A tyrosine on a helix of the target, a DUF4440 domain-containing protein from Acidithiobacillus, lay amid side chains from two helices of a 68-residue minibinder.

Target sequence: MPSENALAIYLQELEESLLQSSVRKSERVSQLLAEGFFEFGSSGRTLSKGQIIASSHAESPVNRTATEFKVQLLAPQTALVTYRACRHGEPPVFTVRSSIWQQREGLWQMVFHQGTISTAPARA

Starting binder: MDYSAIYLEALAKGLSNPETIKVLEKAIAENAEKLSKSSSKKERRQLTRAIETNAFHVYVTLKRMARQ

Modelled complex:
Amino acid sequence: MPSENALAIYLQELEESLLQSSVRKSERVSQLLAEGFFEFGSSGRTLSKGQIIASSHAESPVNRTATEFKVQLLAPQTALVTYRACRHGEPPVFTVRSSIWQQREGLWQMVFHQGTISTAPARA
Amino acid sequence: MDYSAIYLEALAKGLSNPETIKVLEKAIAENAEKLSKSSSKKERRQLTRAIETNAFHVYVTLKRMARQ
Repeated sequence: MPSENALAIYLQELEESLLQSSVRKSERVSQLLAEGFFEFGSSGRTLSKGQIIASSHAESPVNRTATEFKVQLLAPQTALVTYRACRHGEPPVFTVRSSIWQQREGLWQMVFHQGTISTAPARA
Repeated sequence: MDYSAIYLEALAKGLSNPETIKVLEKAIAENAEKLSKSSSKKERRQLTRAIETNAFHVYVTLKRMARQ
């Protein structure tokens, strides 16, 4: 379906934007996260929308890349986005990640995110 | 109202990056004109949200162009 493919491209773009330090330090983070958003962080912590915004604004710039994106419509207004991510540094940290996006009142917003530490680096 | 509809249609039609920006800027300008004349709290909130969302779509498109 052409519209379904366009939506997949769009949701991947939204997810990728949240990896950019400039976006993470802006008010755009708050606009992309739904009220009631929460995350299971790769540390095992449960993090609220407010905690994610505060940590994103306070963090030092970090180079993040992501690969192997998959977007699956679970319902007309609900999508699962999965990918592999690398937080570059010494040492680099590799994760597998998932997000649930939902269209609420005409806006696509992330309602859930989970990161899990991976022992295998992303393939190129 | 689907605030992503104009951008999604541009992607589905395969518009070039400059064409996509042109369509988004037109939509923003039209909504800004309506906003300047609106006194309804609900309408003003919807128009503001539409402008902000499409401004973000312009930003994403500009970033894509800069990588080329």

That tyrosine, Tyr10, met the binder's Ser4, Tyr7, Leu8 and Leu11 from helix 1 and His57 from helix 3. Nearby, target Glu13 contacted binder Tyr7, Val60 and Arg64. All structures here were predicted, and every binding outcome was computed from them rather than measured.

## Design 1

Glu52Arg + Arg67Tyr, both in binder helix 3, was predicted to be strongly deleterious relative to the start. Glu52 had only grazed target Gln31, and Arg67 target Gln20, yet the variant could not be placed with confidence. Such faint contacts did not explain the loss.

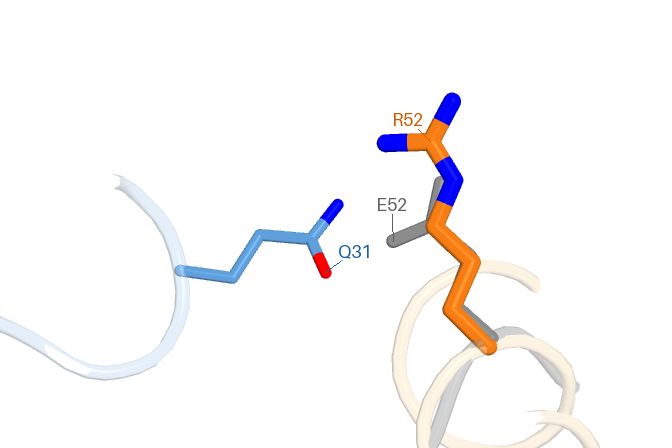
Glu52Arg overlaid on the earlier pose near target Gln31, with the old side chain gray, the new one orange and target residues blue. Only one of the repeated predictions is pictured each time, with dashes for its possible hydrogen bonds; a bond that most other predictions lack is treated as absent in the text.

## Design 2

Tyr7Arg + Tyr59Thr was computed to be highly unfavorable. In helix 1, Tyr7 had packed against target Tyr10 and Glu13, hydrogen-bonding to the latter; in helix 3, Tyr59 had bonded to target Gln20 and rested on Val23. No reliable pose emerged, and losing either ring could have been responsible.

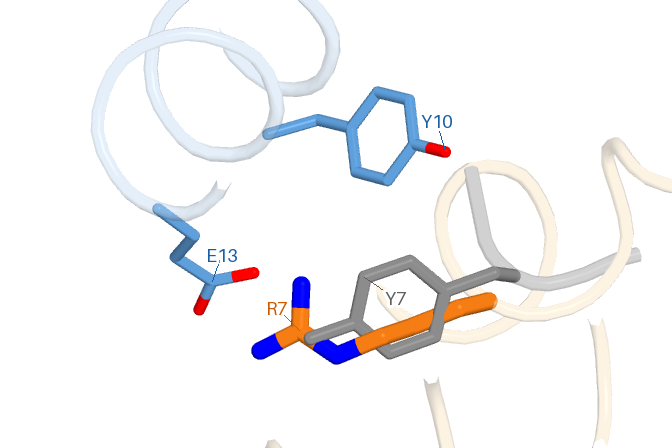
Tyr7Arg overlaid on the earlier pose, beside target Tyr10 and Glu13.

## Design 3

Leu8Tyr, in helix 1, was predicted to be severely deleterious. The leucine had nestled among target Ala6, Leu7 and Tyr10, whereas the variant had no dependable placement. A larger, rigid ring with a polar tip probably fitted this hydrophobic patch poorly.

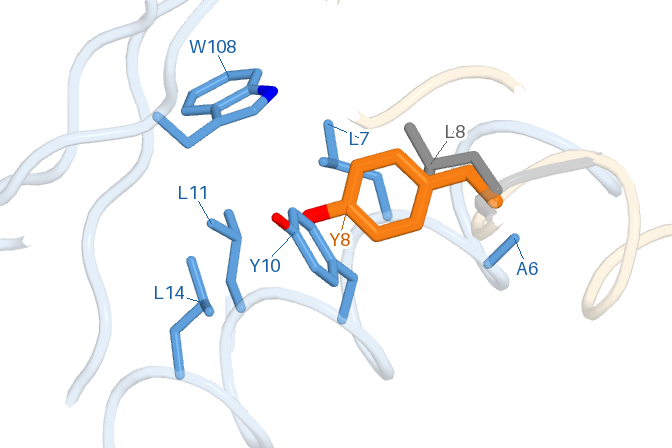
Leu8Tyr overlaid on the earlier pose, among target residues including Ala6, Leu7 and Tyr10.

## Design 4

For Leu11Phe + Val60Asp, the computed effect was very unfavorable. Binder Leu11 had lain against target Ile9 and Tyr10, and Val60 against target Glu13; afterwards the pose was uncertain. Aspartate may have repelled the glutamate, or phenylalanine may have crowded its neighbors.

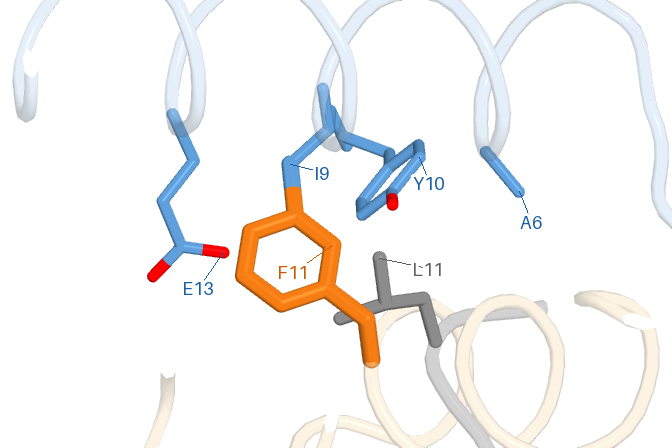
Leu11Phe with target Ala6, Ile9, Tyr10 and Glu13.

## Design 5

Tyr7Phe + Arg64His was predicted to be strongly deleterious. Target Glu13 had accepted a hydrogen bond from Tyr7 and formed a salt bridge with Arg64. Phenylalanine lacks the hydroxyl, and histidine is shorter than arginine and mostly uncharged, so the pair plausibly deprived the carboxylate of partners. No trustworthy pose remained.

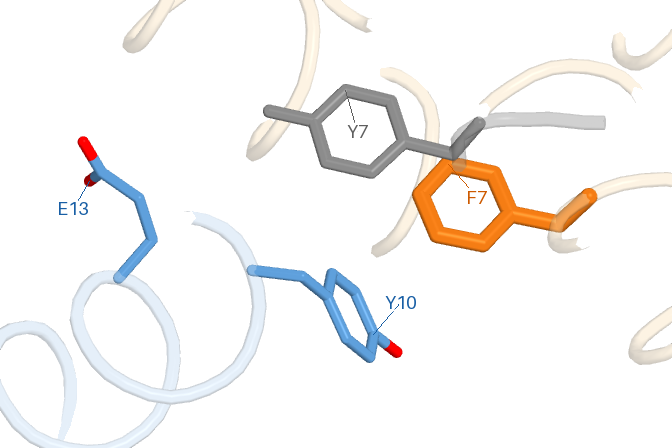
Tyr7Phe beside target Tyr10 and Glu13.

## Design 6

Arg49Ile + Lys63Arg, in helix 3, was predicted to be beneficial and replaced the start as the running best. Ile49 gave up a salt bridge to target Glu105 but kept the packing against Leu107, a natural partner for an aliphatic group. Arg63 hydrogen-bonded to and packed against target Gln20, which lysine had scarcely reached. Either mutation could have supplied the gain.

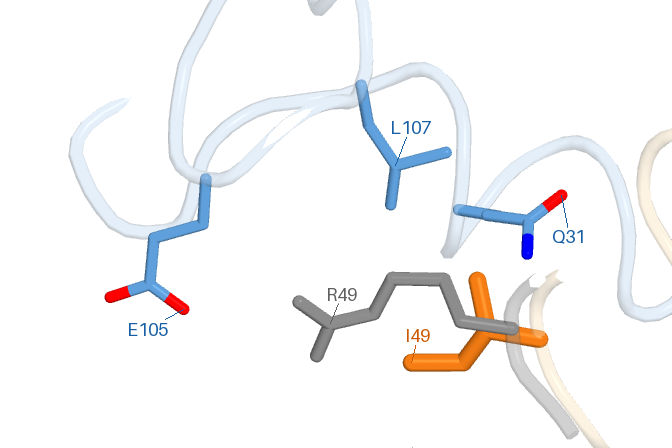
Arg49Ile with target Gln31, Glu105 and Leu107.

## Design 7

His57Ala was computed to be highly unfavorable against the new running best. Histidine had both packed against target Tyr10 and hydrogen-bonded to it, while alanine made no lasting contact. A methyl group was presumably too short to reach across from helix 3.

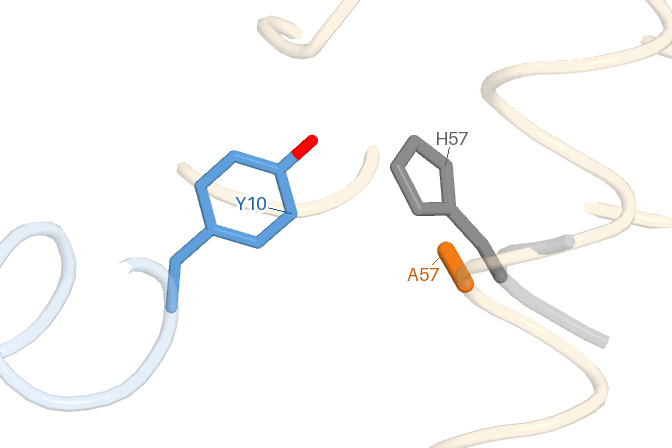
His57Ala beside target Tyr10.

## Design 8

Phe56His, in helix 3, was predicted to be deleterious. Phenylalanine had covered target Leu14, Ser17 and Arg28. Histidine hydrogen-bonded to Ser17 and Arg28 and packed against Val23 and Arg28, but left Leu14, and binder Tyr59 lost its bond to target Gln20. The new polar contacts apparently could not repay those losses.

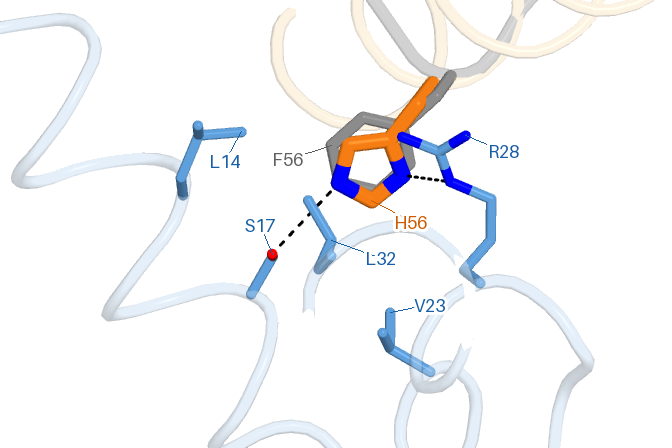
Phe56His among target Leu14, Ser17, Val23, Arg28 and Leu32.

## Design 9

Asn17Pro + Glu52Asp was computed to be favorable, and both mutations were carried forward. Position 17, in binder helix 2, had no stable target contact before or after. Where Glu52 had brushed target Gln31, Asp52 formed a salt bridge and a backbone hydrogen bond with target Arg28. The shorter acid may have been better placed, although an effect of proline on the binder's fold could not be excluded.

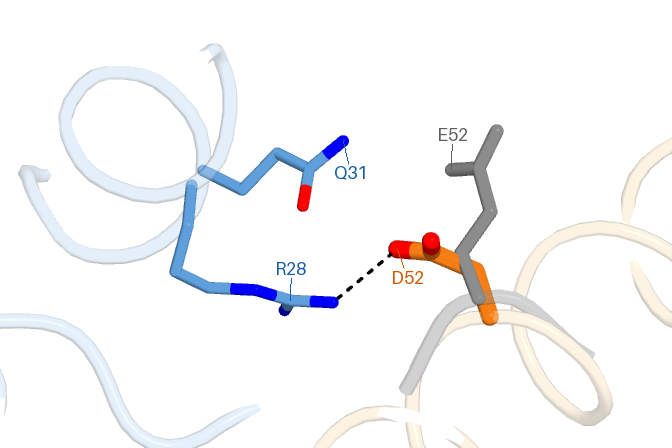
Glu52Asp with target Arg28 and Gln31.

## Design 10

The prediction for His57Trp was strongly deleterious. Tryptophan kept the hydrogen bond and packing with target Tyr10 and also reached Glu13 and Leu14. However, binder Tyr59 came away from target Val23, and Val60 from target Glu13, suggesting that the bulky ring displaced helix 3.

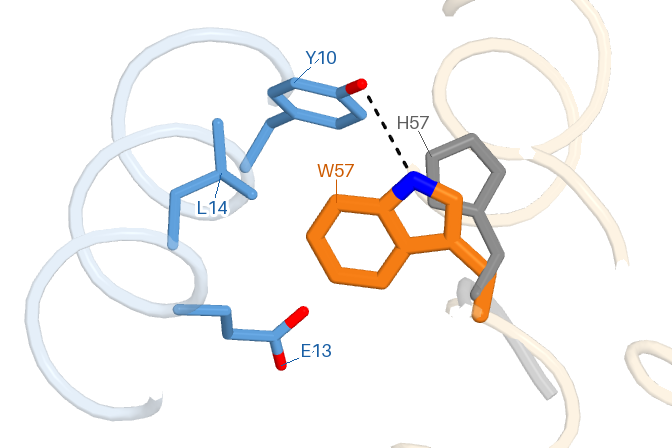
His57Trp with target Tyr10, Glu13 and Leu14.

## Design 11

Tyr59His was predicted to be neutral and was not kept. In the running best, Tyr59 hydrogen-bonded to target Ser22 and leaned on Val23; histidine merely skimmed Gln20 and Val23. The tyrosine's contacts therefore seemed to contribute little.

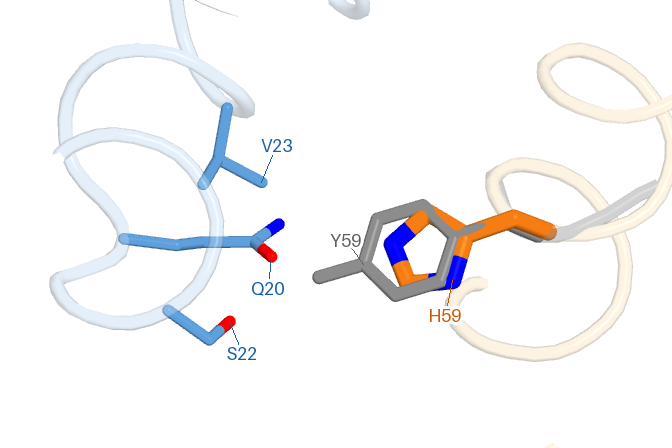
Tyr59His near target Gln20, Ser22 and Val23.

## Design 12

Leu8His + Arg67Val was computed to be very unfavorable. Leu8 had contacted target Pro2, Ala6, Leu7 and Tyr10, while Arg67 hardly met target Glu16. The variant lacked a convincing pose. A polar ring in the hydrophobic patch was a plausible cause, as with Leu8Tyr, but was not isolated here.

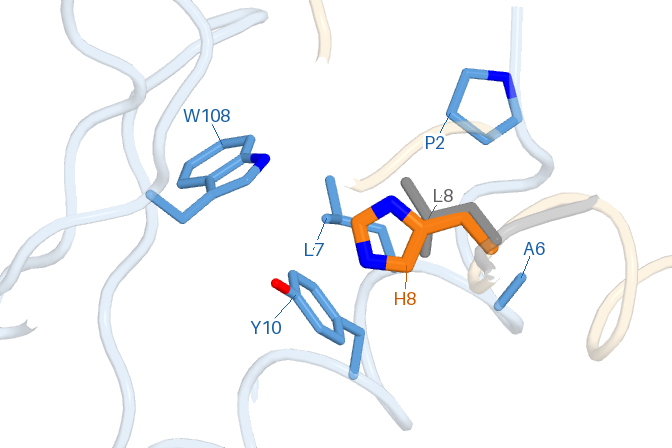
Leu8His overlaid on the earlier pose, with target Pro2, Ala6, Leu7, Tyr10 and Trp108.

## Design 13

In helix 3, Thr53Asn + Arg67His was predicted to be deleterious. Both threonine and asparagine only grazed target Arg28 and Leu107, and His67 lost a marginal contact with target Glu16. These small differences left the result unexplained.

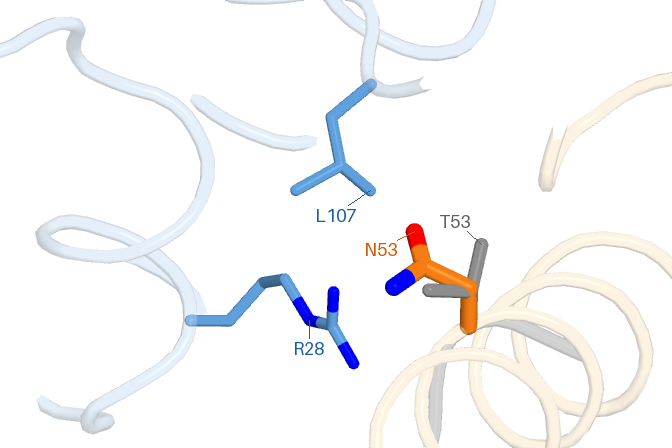
Thr53Asn near target Arg28 and Leu107.

## Design 14

Leu11Lys was computed to be strongly unfavorable. Lysine gained a salt bridge with target Glu13 but abandoned leucine's packing against Ala6, Ile9 and Tyr10. An ion pair, which competes with water, was probably a poor exchange for covering that nonpolar surface.

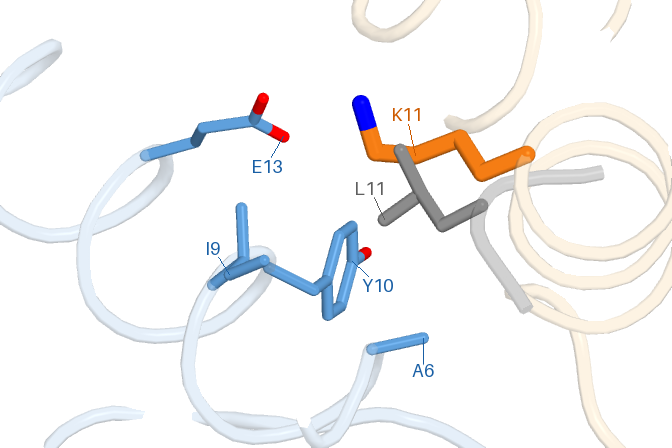
Leu11Lys with target Ala6, Ile9, Tyr10 and Glu13.

## Design 15

Ala12Arg, in helix 1, was predicted to be neutral, leaving the running best unchanged. Alanine had lightly brushed target Ser3 and Ala6, and arginine settled against Ser3. A flexible side chain at the rim could presumably remain largely in solvent.

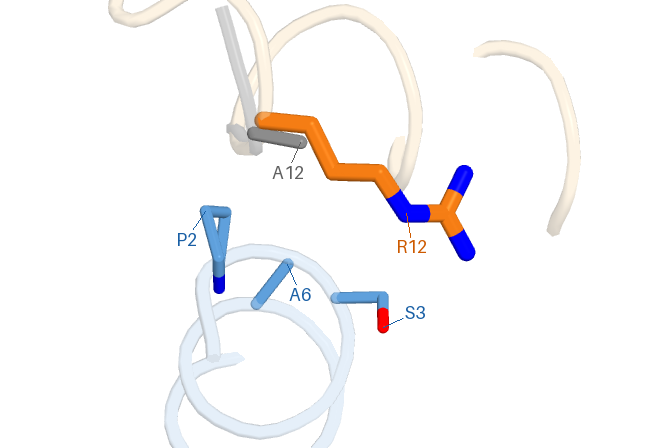
Ala12Arg near target Pro2, Ser3 and Ala6.

## Design 16

Met1His + Ala12Leu was predicted to be severely deleterious. Before and after, the binder's first residue just skirted target Glu105 and Gly106, as position 12 did target Ser3 and Ala6. These contacts offered no explanation, though binder Leu11 lost its packing against target Tyr10, hinting at a shift of helix 1.

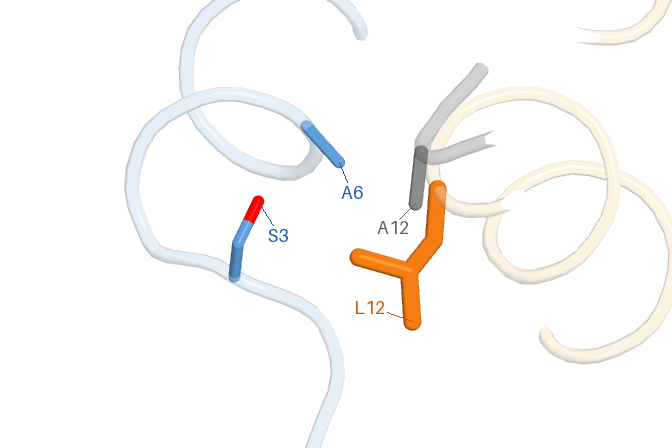
Ala12Leu near target Ser3 and Ala6.

## Design 17

Asp2Glu + Tyr7Arg was computed to be highly unfavorable. In the binder's opening loop, Glu2 traded a hydrogen bond with target Gln103 for packing against Glu105. Arg7 stayed against target Tyr10 and made a salt bridge with Glu13 in place of tyrosine's hydrogen bond. Binder Tyr3 lost its backbone bond and packing with target Gly106, and Ser4 left target Tyr10, so the whole segment seemed to loosen.

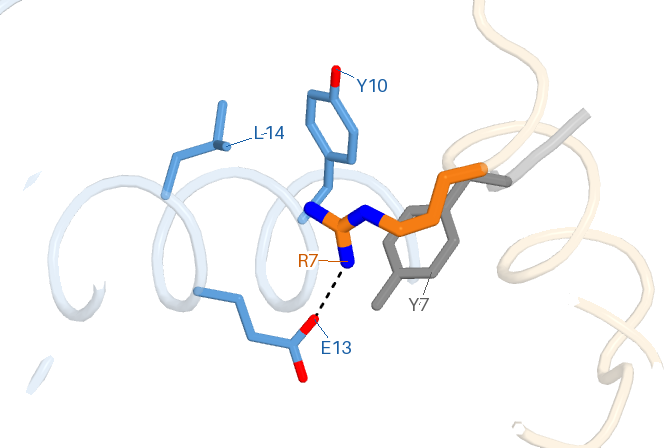
Tyr7Arg with target Tyr10, Glu13 and Leu14.

## Design 18

Val60Leu, in helix 3, was predicted to be beneficial and joined the running best. Both residues packed against target Glu13, while binder Phe56 lost contact with target Ser17. Leucine's longer reach may have filled the space better, but the contacts alone did not account for the gain.

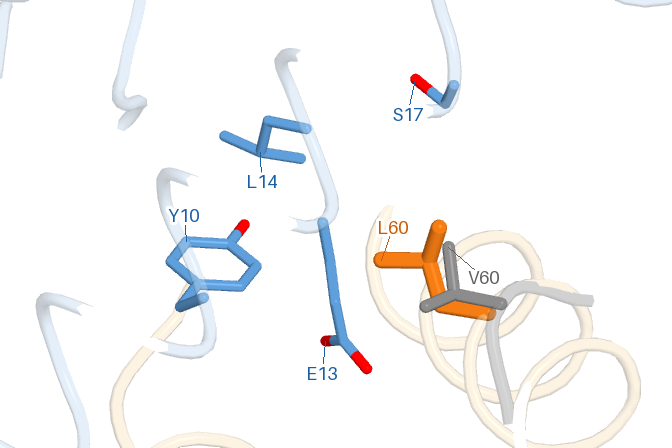
Val60Leu with target Tyr10, Glu13, Leu14 and Ser17.

## Design 19

Ser4His + Tyr7Phe, in helix 1, was computed to be strongly unfavorable. His4 kept serine's packing against target Tyr10, added hydrogen bonds to Tyr10 and the Trp108 backbone, and pressed against Leu107 and Trp108. Phe7 held target Tyr10 but lost Glu13. Binder Leu8 also left target Ala6, and Leu60 left target Glu13. Crowding by histidine, the missing hydroxyl, or both may have outweighed the additions.

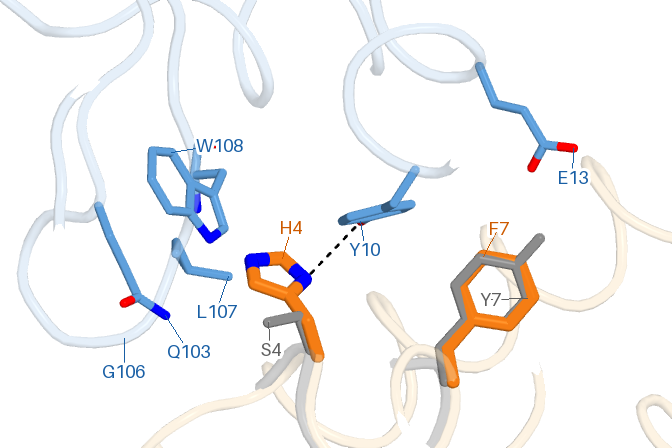
Ser4His + Tyr7Phe with target residues including Tyr10, Glu13, Leu107 and Trp108.

## What the target wanted

The overall best was design 18, combining Asn17Pro + Arg49Ile + Glu52Asp + Val60Leu + Lys63Arg. It was computed to be far more favorable than the start, with a confidently predicted interface.

Final binder: MDYSAIYLEALAKGLSPPETIKVLEKAIAENAEKLSKSSSKKERRQLTIAIDTNAFHVYLTLRRMARQ

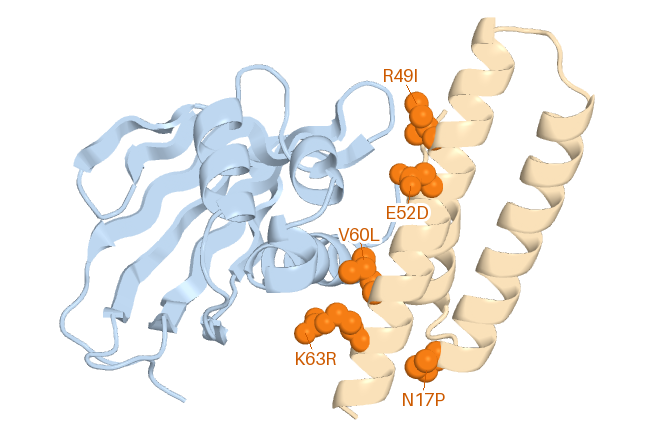
The final complex, with the target pale blue, the binder pale orange and side chains differing from the start as orange spheres.

Around target Tyr10 and its nonpolar neighbors, the predictions favored leucines at binder positions 8 and 11 and a medium-sized, hydrogen-bonding histidine at 57. At target Glu13, they favored Leu60 for packing, with Tyr7 and Arg64 as polar partners, although those two were only changed alongside other mutations.

Further out, the preferred binder set Phe56 against target Leu14, Arg28 and Leu32, and its opening loop bonded to target Gln103 and Gly106. Paired mutations also supported a short acid at 52 for target Arg28, an aliphatic residue at 49 for Leu107, and arginine at 63 for Gln20.

The predictions argued against polar or charged replacements at binder positions 8, 11 and 56, and against much smaller or larger residues at 57. Added hydrogen bonds and salt bridges were not favored when the existing hydrophobic packing at the center was lost.